# Tuning a nanobody against albumin

The target is an albumin domain from Pongo abelii: RGVFRRDAHKSEVAHRFKDLGEEKFKALVLIAFAQYLQQCPFEDHVKLVNEVTEFAKTCVADESAENCDKSLHTLFGDKLCTVATLRETYGEMADCCAKQEPERNECFLQHKDDNPNLPRLVRPEVDVMCTAFHDNEETFLKKYLYEIARRHPYFYAPELLFFAVRYKAAFTECCQAADKAACLLPKLDELR

The starting nanobody, numbered sequentially along its chain: EVQLLESGGGEVQPGGSLRLSCAASGFTLSKFFISWYRQAPGKQREWVSIINGSSLILYAESVKGRFTISRDNAKNTLYLQMSSLRAEDTAVYYCARSSPLFGDPHDEDDVDYWGQGTLVTVKP

Predicted complex (target, then binder):
């Protein structure tokens, strides 16, 4: 067996939440769930992210609270295994839930699908995208992260978050421009 | 059973080259973050390079431009091509597997399996 992670913190989840801040934590958790549960709808992932975020806040408030001393892999795997449609949608991945860590996470990783047979993303018209960005910026950007993450389960999540920041900047600048399409489309093409 | 077995270490003159190998068994190498670490005598172990199953490749600044990480999925083997070697590159080199959920991918705390290491000595 390899070297165990040196854990200097009573609550790893509390430490990560404090280190990242709430917004980055939520985005990275969303990406992680989307990369493992590639077939679940966005709304289900938002619910999971909110549950994990509220748990993390309880651990920040009291690192001795129940389950706050469990590793991130244990907490993540336990949450994955609570998904109601896991067996139905993810058959063999659901079998991973009978294992203990670290074997359980290893099992999940081996079941990630680099070719998930999801519909090709079709870019909407620029005016439609700018309207969606304006109406609910947070949901618009998180939907982008979710759609990319579920199609690319092996992308490095923090790097994907950097791309999301640049994506937001492009919409912020170009959706106010006189010729929105001339501004936005080259910037979106460069991000690919 | 998960195993990582390094090989290819040895003695080399300054400016020389070596290619290290890390044979993985018990898991599919391309499904994980796989990295090289090194530990010089009397120093703390330090991260060298990392690769994942997609497009991520990163290097420590001290080796950027001189070392190249790669993998052969058919052989389930990780490589580190080292060139322009210097005396300060003398160390035991370790292959490591990690499964980070978020945060830095080269955080030693996220390593779940280590190889036994292979010694690289760059002669003065």
């Amino acid at each position: 067996r390899g070297v165990f992670r040196r854990d200097a913190h009573k609550s790893e989840v509390a430490h990560r939440f404090k280190d990242l801040g709430e917004e980055k934590f939520k985005a990275l958790v969303l990406i992680a769930f989307a990369q493992y549960l590639q077939q679940c709808p966005f709304e289900d992932h938002v619910k999971l992210v909110n549950e994990v975020t509220e748990f993390a806040k309880t651990c920040v408030a009291d690192e001795s609270a129940e389950n706050c001393d469990k590793s991130l892999h244990t907490l993540f795997g336990d949450k994955l295994c609570t998904v109601a449609t896991l067996r139905e949608t993810y058959g063999e991945m659901a079998d991973c839930c009978a294992k203990q860590e670290p074997e359980r996470n290893e099992c999940f990783l081996q079941h990630k699908d680099d070719n998930p047979n999801l519909p090709r993303l079709v870019r909407p018209e620029v005016d439609v995208m700018c309207t969606a960005f304006h109406d609910n910026e947070e949901t618009f950007l998180k939907k982008y992260l979710y759609e990319i993450a579920r199609r690319h389960p092996y992308f490095y999540a923090p790097e994907l978050l950097f791309f999301a920041v640049r994506y937001k900047a492009a919409f912020t600048e170009c959706c106010q421009a006189a010729d929105k399409a001339a501004c936005l489309l080259p910037k979106l093409d460069e991000l690919r | 059973e998960v195993q990582l077995l390094e090989s290819g270490g040895g003695e080399v003159q300054p400016g020389g080259s070596l290619r290290l190998s890390c044979a993985a068994s018990g898991f599919t190498l391309s499904k994980f973050f796989i990295s090289w670490y090194r530990q010089a005598p009397g120093k703390q172990r330090e991260w060298v390079s990392i690769i994942n199953g997609s497009s991520l490749i990163l290097y420590a600044e001290s080796v950027k431009g001189r070392f190249t990480i790669s993998r052969d999925n058919a052989k389930n083997t990780l490589y580190l091509q080292m060139s322009s070697l210097r005396a300060e590159d003398t160390a035991v080199y370790y292959c490591a597997r990690s499964s980070p959920l978020f945060g830095d991918p080269h955080d030693e705390d996220d390593v779940d399996y280590w190889g036994q290491g292979t010694l690289v000595t760059v002669k003065p």

Every structure and outcome here comes from computation, not from measurement.

## Step 1: Ala26, Thr99 and Asp101

Problem: How does the nanobody fare with alanine in place of Gly26 in CDR1, plus threonine in place of Ser99 and aspartate in place of Leu101 in CDR3?

Solution: The combination is predicted to diminish binding, so the starting design remains the current lead. Gly26 grazes albumin's Glu106, the Ser99 backbone hydrogen-bonds to albumin's His73, and Leu101 rests against albumin's Leu72, His73 and Phe76. The variant cannot be placed reliably, but a charge on that largely oily patch is a plausible cause.

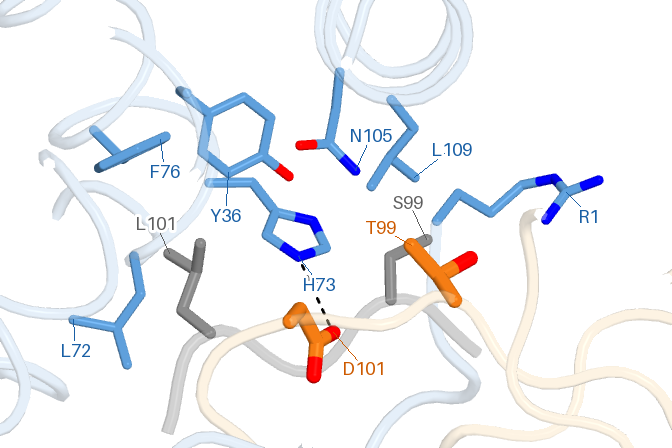
Aspartate in place of Leu101 and threonine in place of Ser99 near albumin's Leu72, His73 and Phe76, with old side chains gray, new ones orange and target residues blue. These views use one predicted model apiece and draw its polar contacts as dashes; the text goes by what most predictions agree on, which may be fewer bonds.

## Step 2: His52, Asp103 and Ser110

Problem: What follows from histidine in place of Asn52 in CDR2, with aspartate in place of Gly103 and serine in place of Asp110 in CDR3?

Solution: Predicted binding is about the same, and the lead stays. Asp110 forms a salt bridge with albumin's Arg16 but also sits near its negative Glu12, so serine may remove an attraction and a repulsion together. Asn52 bonds to the backbone of albumin's Tyr154, while Gly103 only skims the target. The new contacts are uncertain.

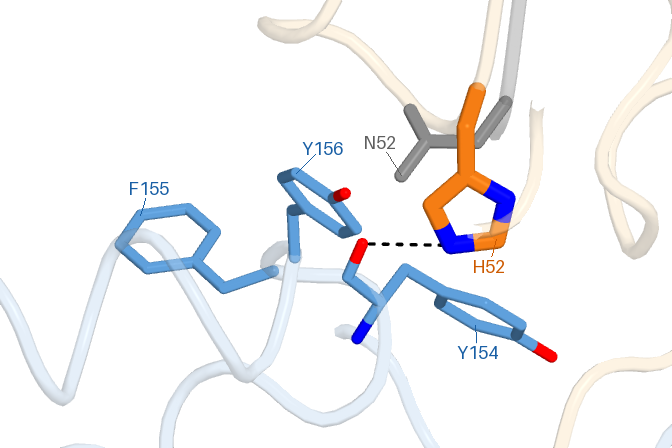
Histidine in place of Asn52, beside albumin's Tyr154, Phe155 and Tyr156.

## Step 3: His52

Problem: What does histidine in place of Asn52 do alone?

Solution: It leaves predicted binding essentially unchanged and is not kept. The ring lies against albumin's Tyr154, replacing the hydrogen bond. The binder's Phe102 gains contact with albumin's Ala32, while the binder's Lys31 and Ser54 lose packing, so the changes may cancel.

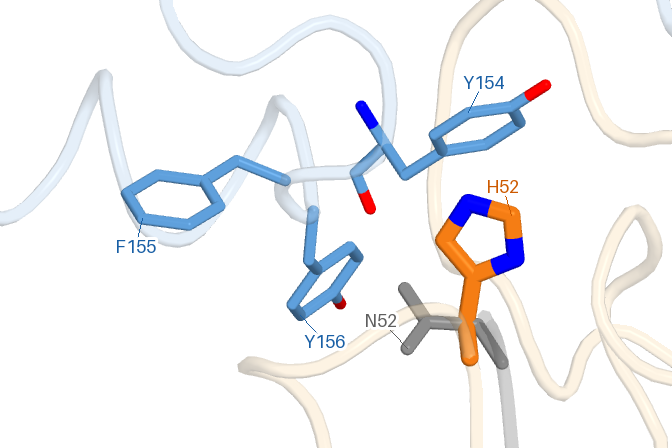
Histidine in place of Asn52, with albumin's Tyr154, Phe155 and Tyr156.

## Step 4: His52, Asn99 and Thr106

Problem: What if histidine in place of Asn52 comes with asparagine in place of Ser99 and threonine in place of His106 in CDR3?

Solution: This set is predicted to boost binding and becomes the current lead. The nanobody shifts, and His52 meets albumin's Phe155 and Tyr156. Asn99 keeps the backbone bond to albumin's His73, while its longer side chain adds a hydrogen bond to albumin's Asn105 and contact with its Leu109. The binder's Lys31 trades contacts with albumin's Gln110 and Lys112 for a salt bridge to its Asp114.

Position 106 has no lasting contact before or after. Asn99 looks a likely contributor, but its effect is not isolated.

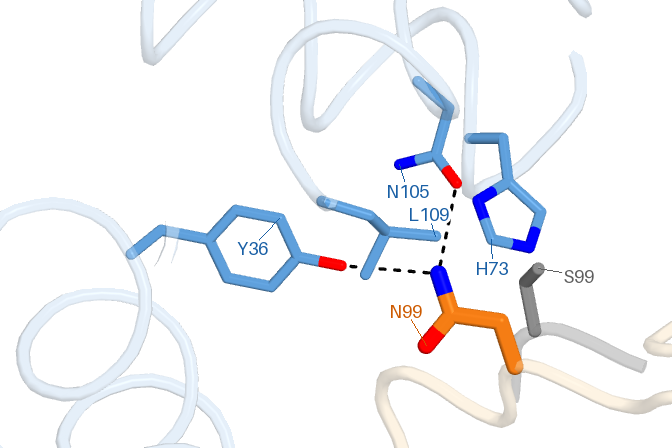
Asparagine in place of Ser99, among albumin's Tyr36, His73, Asn105 and Leu109.

## Step 5: Val104

Problem: Does valine in place of Asp104 in CDR3 matter?

Solution: Predicted binding holds level, and the lead is unchanged. Neither side chain touches albumin consistently, which may explain why exchanging a charge for a hydrophobic group makes little difference.

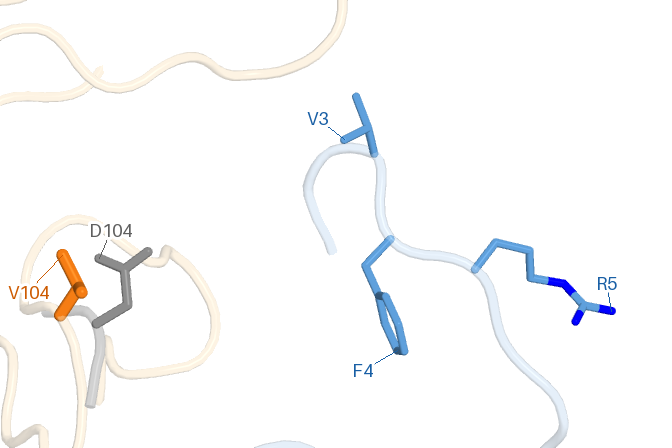
Valine in place of Asp104, with albumin's Val3, Phe4 and Arg5.

## Step 6: Met52, Asn97 and Met99

Problem: What comes of methionine in place of His52, asparagine in place of Arg97 in CDR3 and methionine in place of Asn99?

Solution: Together they are predicted to diminish binding sharply and are dropped. Asparagine cannot reproduce Arg97's salt bridge to albumin's Glu106. Methionine lacks both the amide that suits albumin's Asn105 and the ring that meets its Phe155 and Tyr156. These losses are inferred, since no dependable arrangement emerges.

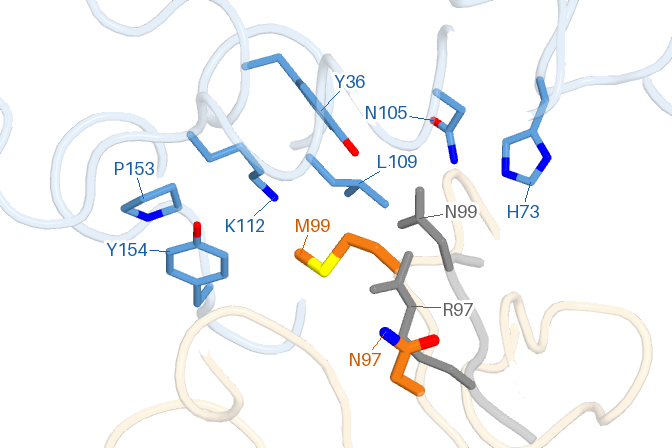
Methionine in place of Asn99 and asparagine in place of Arg97, near albumin's His73, Asn105 and Leu109.

## Step 7: Phe101, Val102 and Leu107

Problem: How does CDR3 respond to phenylalanine in place of Leu101, valine in place of Phe102 and leucine in place of Asp107?

Solution: The replacements are predicted to diminish binding, so the lead stands. Phe102 nestles among albumin's Arg16, Leu28, Val29, Ala32, Leu72 and Phe76, with Leu101 alongside, whereas Asp107 just brushes albumin's Arg16. The variant's placement is unclear, but valine may underfill the pocket and a ring at 101 may crowd it.

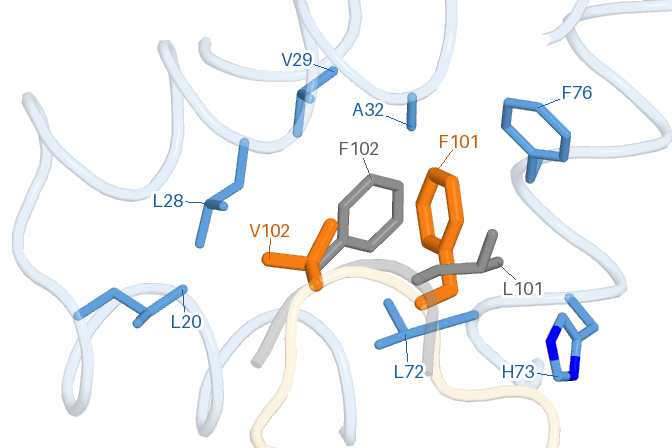
Valine in place of Phe102 and phenylalanine in place of Leu101, by albumin's Leu28, Val29, Leu72 and Phe76.

## Step 8: Gly110

Problem: What is the effect of glycine in place of Asp110?

Solution: Glycine is predicted to boost binding and joins the current lead. Going into this step, Asp110 lies near albumin's Glu12 without its original salt bridge. Gly110 only grazes albumin's His73. The nanobody shifts, bringing Leu101 against albumin's Tyr36, while Asn99 loses contact with albumin's Asn105 and Leu109. Relief of charge repulsion is a likely reason, though backbone flexibility may also help.

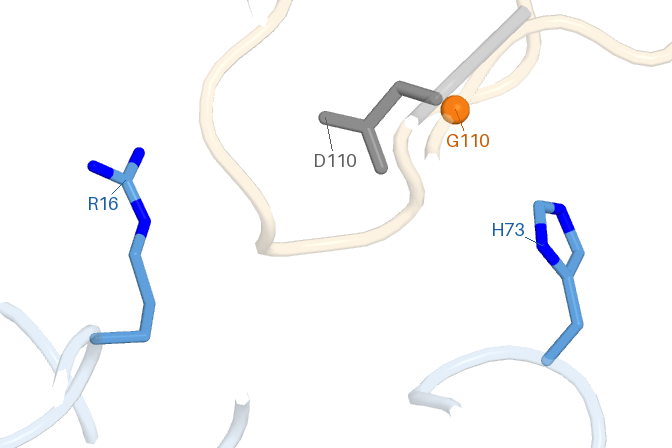
Glycine in place of Asp110, with albumin's Arg16 and His73.

## Step 9: Pro32, Phe55 and Val56

Problem: What happens with proline in place of Phe32 in CDR1, plus phenylalanine in place of Ser55 and valine in place of Leu56 in CDR2?

Solution: The trio is predicted to diminish binding greatly and is set aside. Phe32 leans on albumin's Leu109 and Tyr154, Leu56 covers its Tyr156, and Ser55 just reaches its Glu159. No reliable complex is modelled. Proline may distort CDR1, valine shortens the reach at 56, and a bulky ring may suit an acidic neighbor poorly.

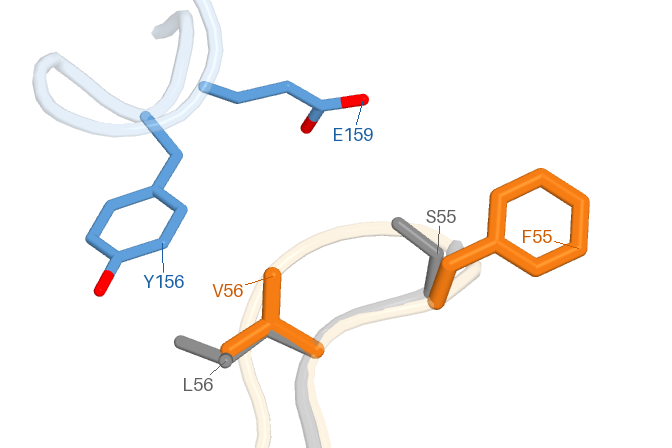
Valine in place of Leu56 and phenylalanine in place of Ser55, overlaid on the earlier pose by albumin's Tyr156 and Glu159.

## Step 10: Gly99, Asn106 and Pro108

Problem: What about glycine in place of Asn99, asparagine in place of Thr106 and proline in place of Glu108, all in CDR3?

Solution: Predicted binding is greatly diminished, and none is kept. In the lead, Asn99 hydrogen-bonds to albumin's Tyr36 and His73, while the other two have no stable partner. Glycine removes the amide and, like proline, could reshape the loop, although the new geometry is unresolved.

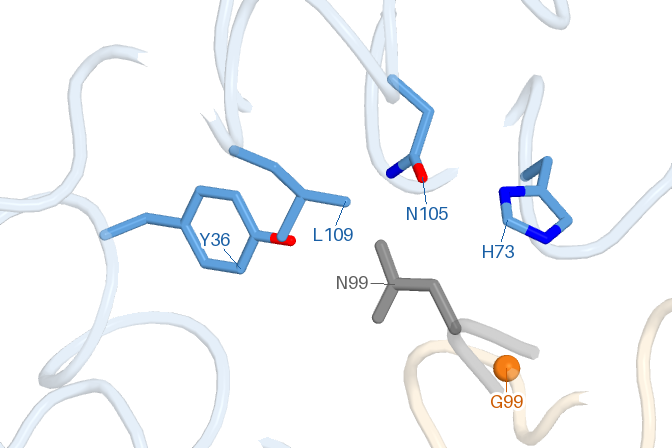
Glycine in place of Asn99, among albumin's Tyr36, His73, Asn105 and Leu109.

## Step 11: Tyr56, Ala105 and Val106

Problem: How do tyrosine in place of Leu56, alanine in place of Pro105 in CDR3 and valine in place of Thr106 play out?

Solution: They are predicted to diminish binding substantially, leaving the lead as it is. Tyr56 retains contact with albumin's Tyr156 and reaches its Glu159. Ala105 packs and hydrogen-bonds against that same tyrosine, which Pro105 only grazes, and Val106 touches it lightly. As the nanobody shifts, Leu101 leaves albumin's Tyr36 and Asn99 regains albumin's Asn105 and Leu109. The contacts do not explain so large a drop; losing proline's rigidity is one possibility.

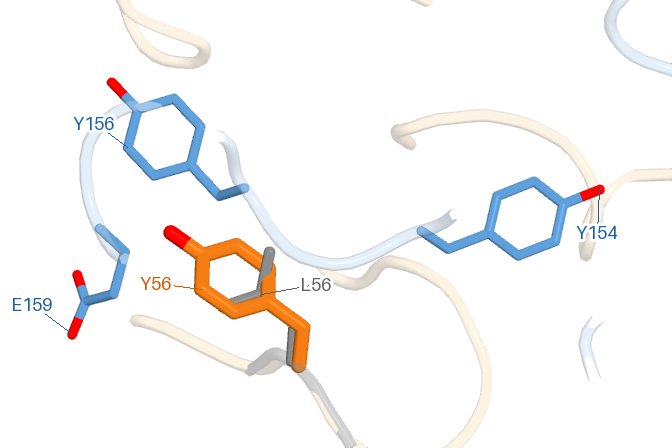
Tyrosine in place of Leu56 near albumin's Tyr154, Tyr156 and Glu159, with the old binder overlaid on the new pose.

## Step 12: Tyr55, Ser104 and Leu106

Problem: What results from tyrosine in place of Ser55, serine in place of Asp104 and leucine in place of Thr106?

Solution: This variant is predicted to diminish binding steeply and is discarded. Ser55 and Asp104 only skim albumin's Glu159 and Arg16, respectively, and Thr106 has no regular contact, so lost contacts explain little. The new arrangement is uncertain. As in step 9, a large ring at 55 may fit badly, but neither step tests it alone.

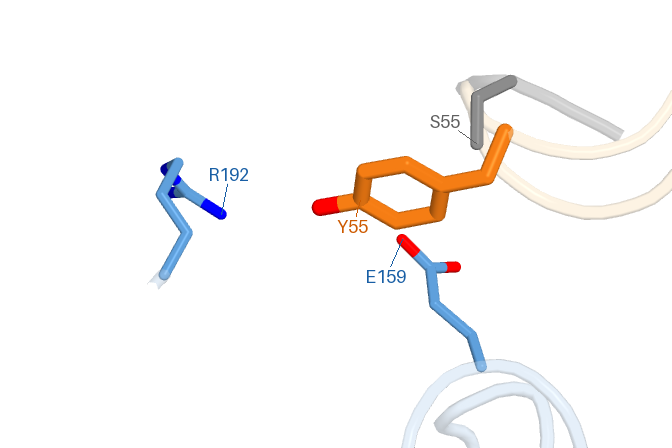
Tyrosine in place of Ser55, overlaid on the earlier pose near albumin's Glu159 and Arg192.

## Step 13: Val31, Leu99 and Val102

Problem: Where do valine in place of Lys31 in CDR1, leucine in place of Asn99 and valine in place of Phe102 take the design?

Solution: Predicted binding is strongly diminished, so the lead remains. Val31 cannot form Lys31's salt bridge to albumin's Asp114, and a leucine side chain cannot hydrogen-bond to albumin's Tyr36. Val102 offers less surface to albumin's Phe25, Leu28, Val29 and Leu72. Any of these could contribute, and there is no trustworthy structure to consult.

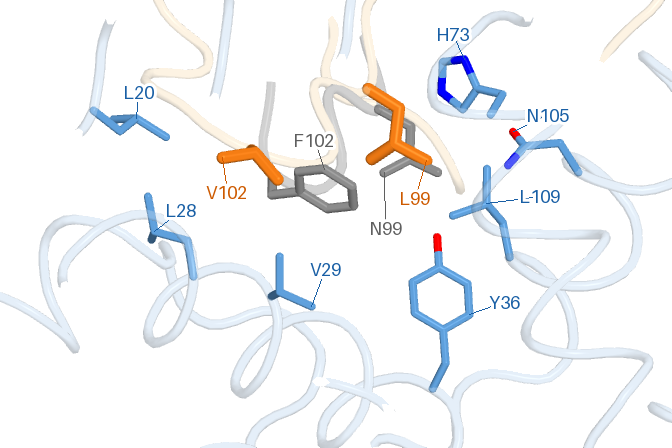
Valine in place of Phe102 and leucine in place of Asn99, with albumin's Leu28, Val29, Tyr36 and His73.

## Step 14: Glu31, Ala103 and Asp106

Problem: What do glutamate in place of Lys31, alanine in place of Gly103 and aspartate in place of Thr106 bring?

Solution: They are predicted to diminish binding severely and are not carried forward. Glu31 would put a negative charge by albumin's Asp114, turning attraction into repulsion. Gly103 bonds through its backbone to albumin's Arg16, which an added methyl group might disturb, and Asp106 adds charge at a position with no steady partner. Without a settled placement, these remain inferences.

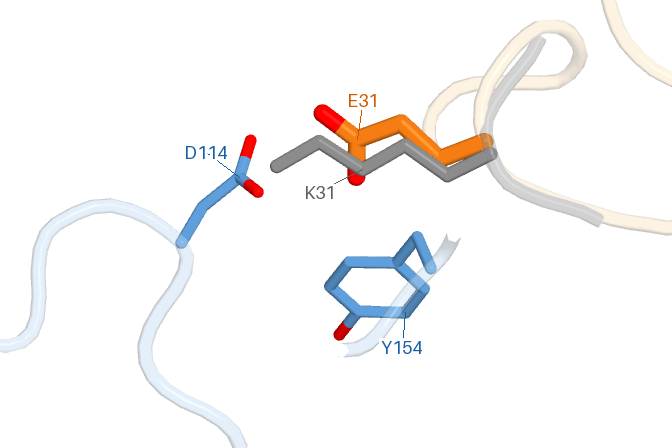
Glutamate in place of Lys31, overlaid on the earlier pose beside albumin's Asp114 and Tyr154.

## Step 15: Leu98, Asn109 and Thr112

Problem: How does CDR3 fare with leucine in place of Ser98, asparagine in place of Asp109 and threonine in place of Asp112?

Solution: The three are predicted to boost binding and enter the current lead. The binder's Asp109 and Asp112 sit near like charges, albumin's Glu12 and Glu106. Neutral Asn109 instead rests against that Glu12, and Thr112 lightly touches albumin's His73 and Asn105. Asn99 recovers its bond to the latter, while position 98 makes no consistent contact either way. Reduced repulsion fits step 8, though no single replacement can take the credit.

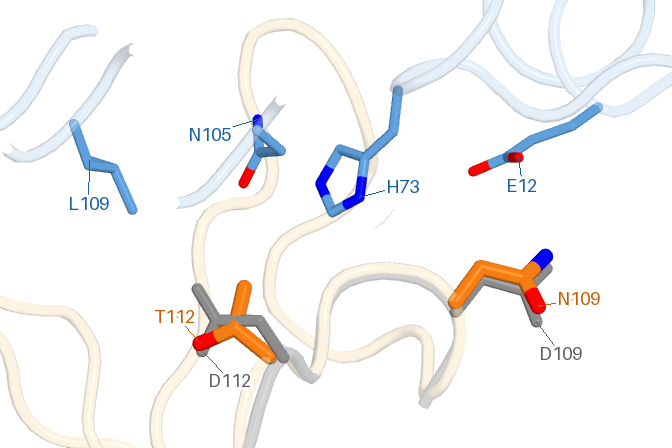
Asparagine in place of Asp109 and threonine in place of Asp112, near albumin's Glu12, His73 and Asn105.

## Step 16: Asn52

Problem: What does asparagine in place of His52, restoring the starting residue, do now?

Solution: The reversal is predicted to diminish binding, so His52 stays. Both residues lie against albumin's Tyr156, and the binder's Ser54 even gains a hydrogen bond to albumin's Glu159, so the contacts do not explain the decline. Since histidine makes no difference in step 3, its value seems to depend on the other replacements or the shifted pose.

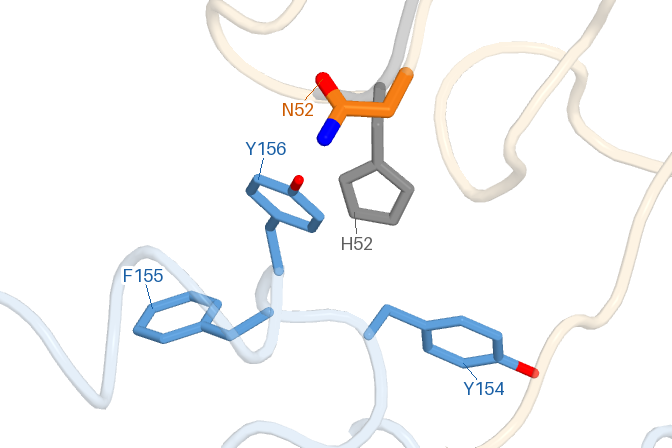
Asparagine in place of His52, beside albumin's Tyr154, Phe155 and Tyr156.

## What the predictions favor

The best design comes from step 15 and carries His52, Leu98, Asn99, Thr106, Asn109, Gly110 and Thr112. Together these are predicted to boost binding greatly over the start, with moderate confidence in the modelled interface.

Its sequence is: EVQLLESGGGEVQPGGSLRLSCAASGFTLSKFFISWYRQAPGKQREWVSIIHGSSLILYAESVKGRFTISRDNAKNTLYLQMSSLRAEDTAVYYCARLNPLFGDPTDENGVTYWGQGTLVTVKP

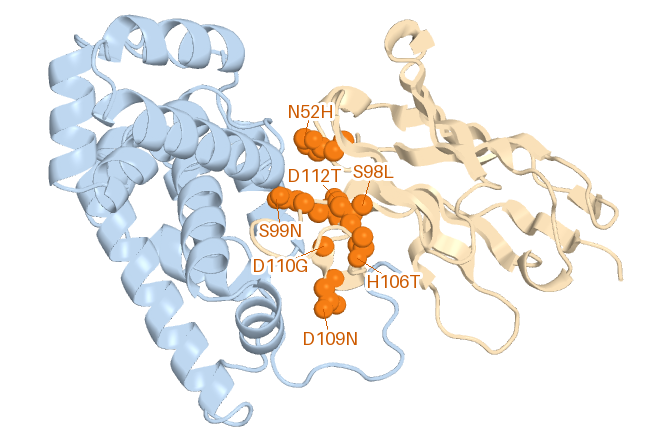
The whole final complex, with albumin pale blue, the nanobody pale orange and side chains that differ from the start as orange spheres.

The predictions favor a hydrophobic center in CDR3: leucine at 101 against albumin's Tyr36, His73 and Phe76, and a large aromatic at 102 among its Phe25, Leu28, Val29, Leu72 and Phe76. Nearby, an amide at 99 bonds to albumin's Tyr36 and Asn105, and the backbones of Phe102 and Gly103 hold its Arg16.

A second patch gathers the binder's Phe33, His52 and Leu56 around albumin's Tyr156, with small, polar Ser55 bonding to its Glu159. The binder's Phe32 covers albumin's Leu109, and positive side chains at 31 and 97 pair with albumin's Asp114 and Glu106. Near albumin's Glu12 and Glu106, neutral residues are favored over aspartate at binder positions 109, 110 and 112.

The predictions argue against a charge at 101, a smaller residue at 102, bulky rings at 55, loss of either salt bridge, and adding or removing loop prolines. Those warnings come from combined replacements and are tentative; only the preferences for Gly110 and, in the later lead, His52 rest on single replacements.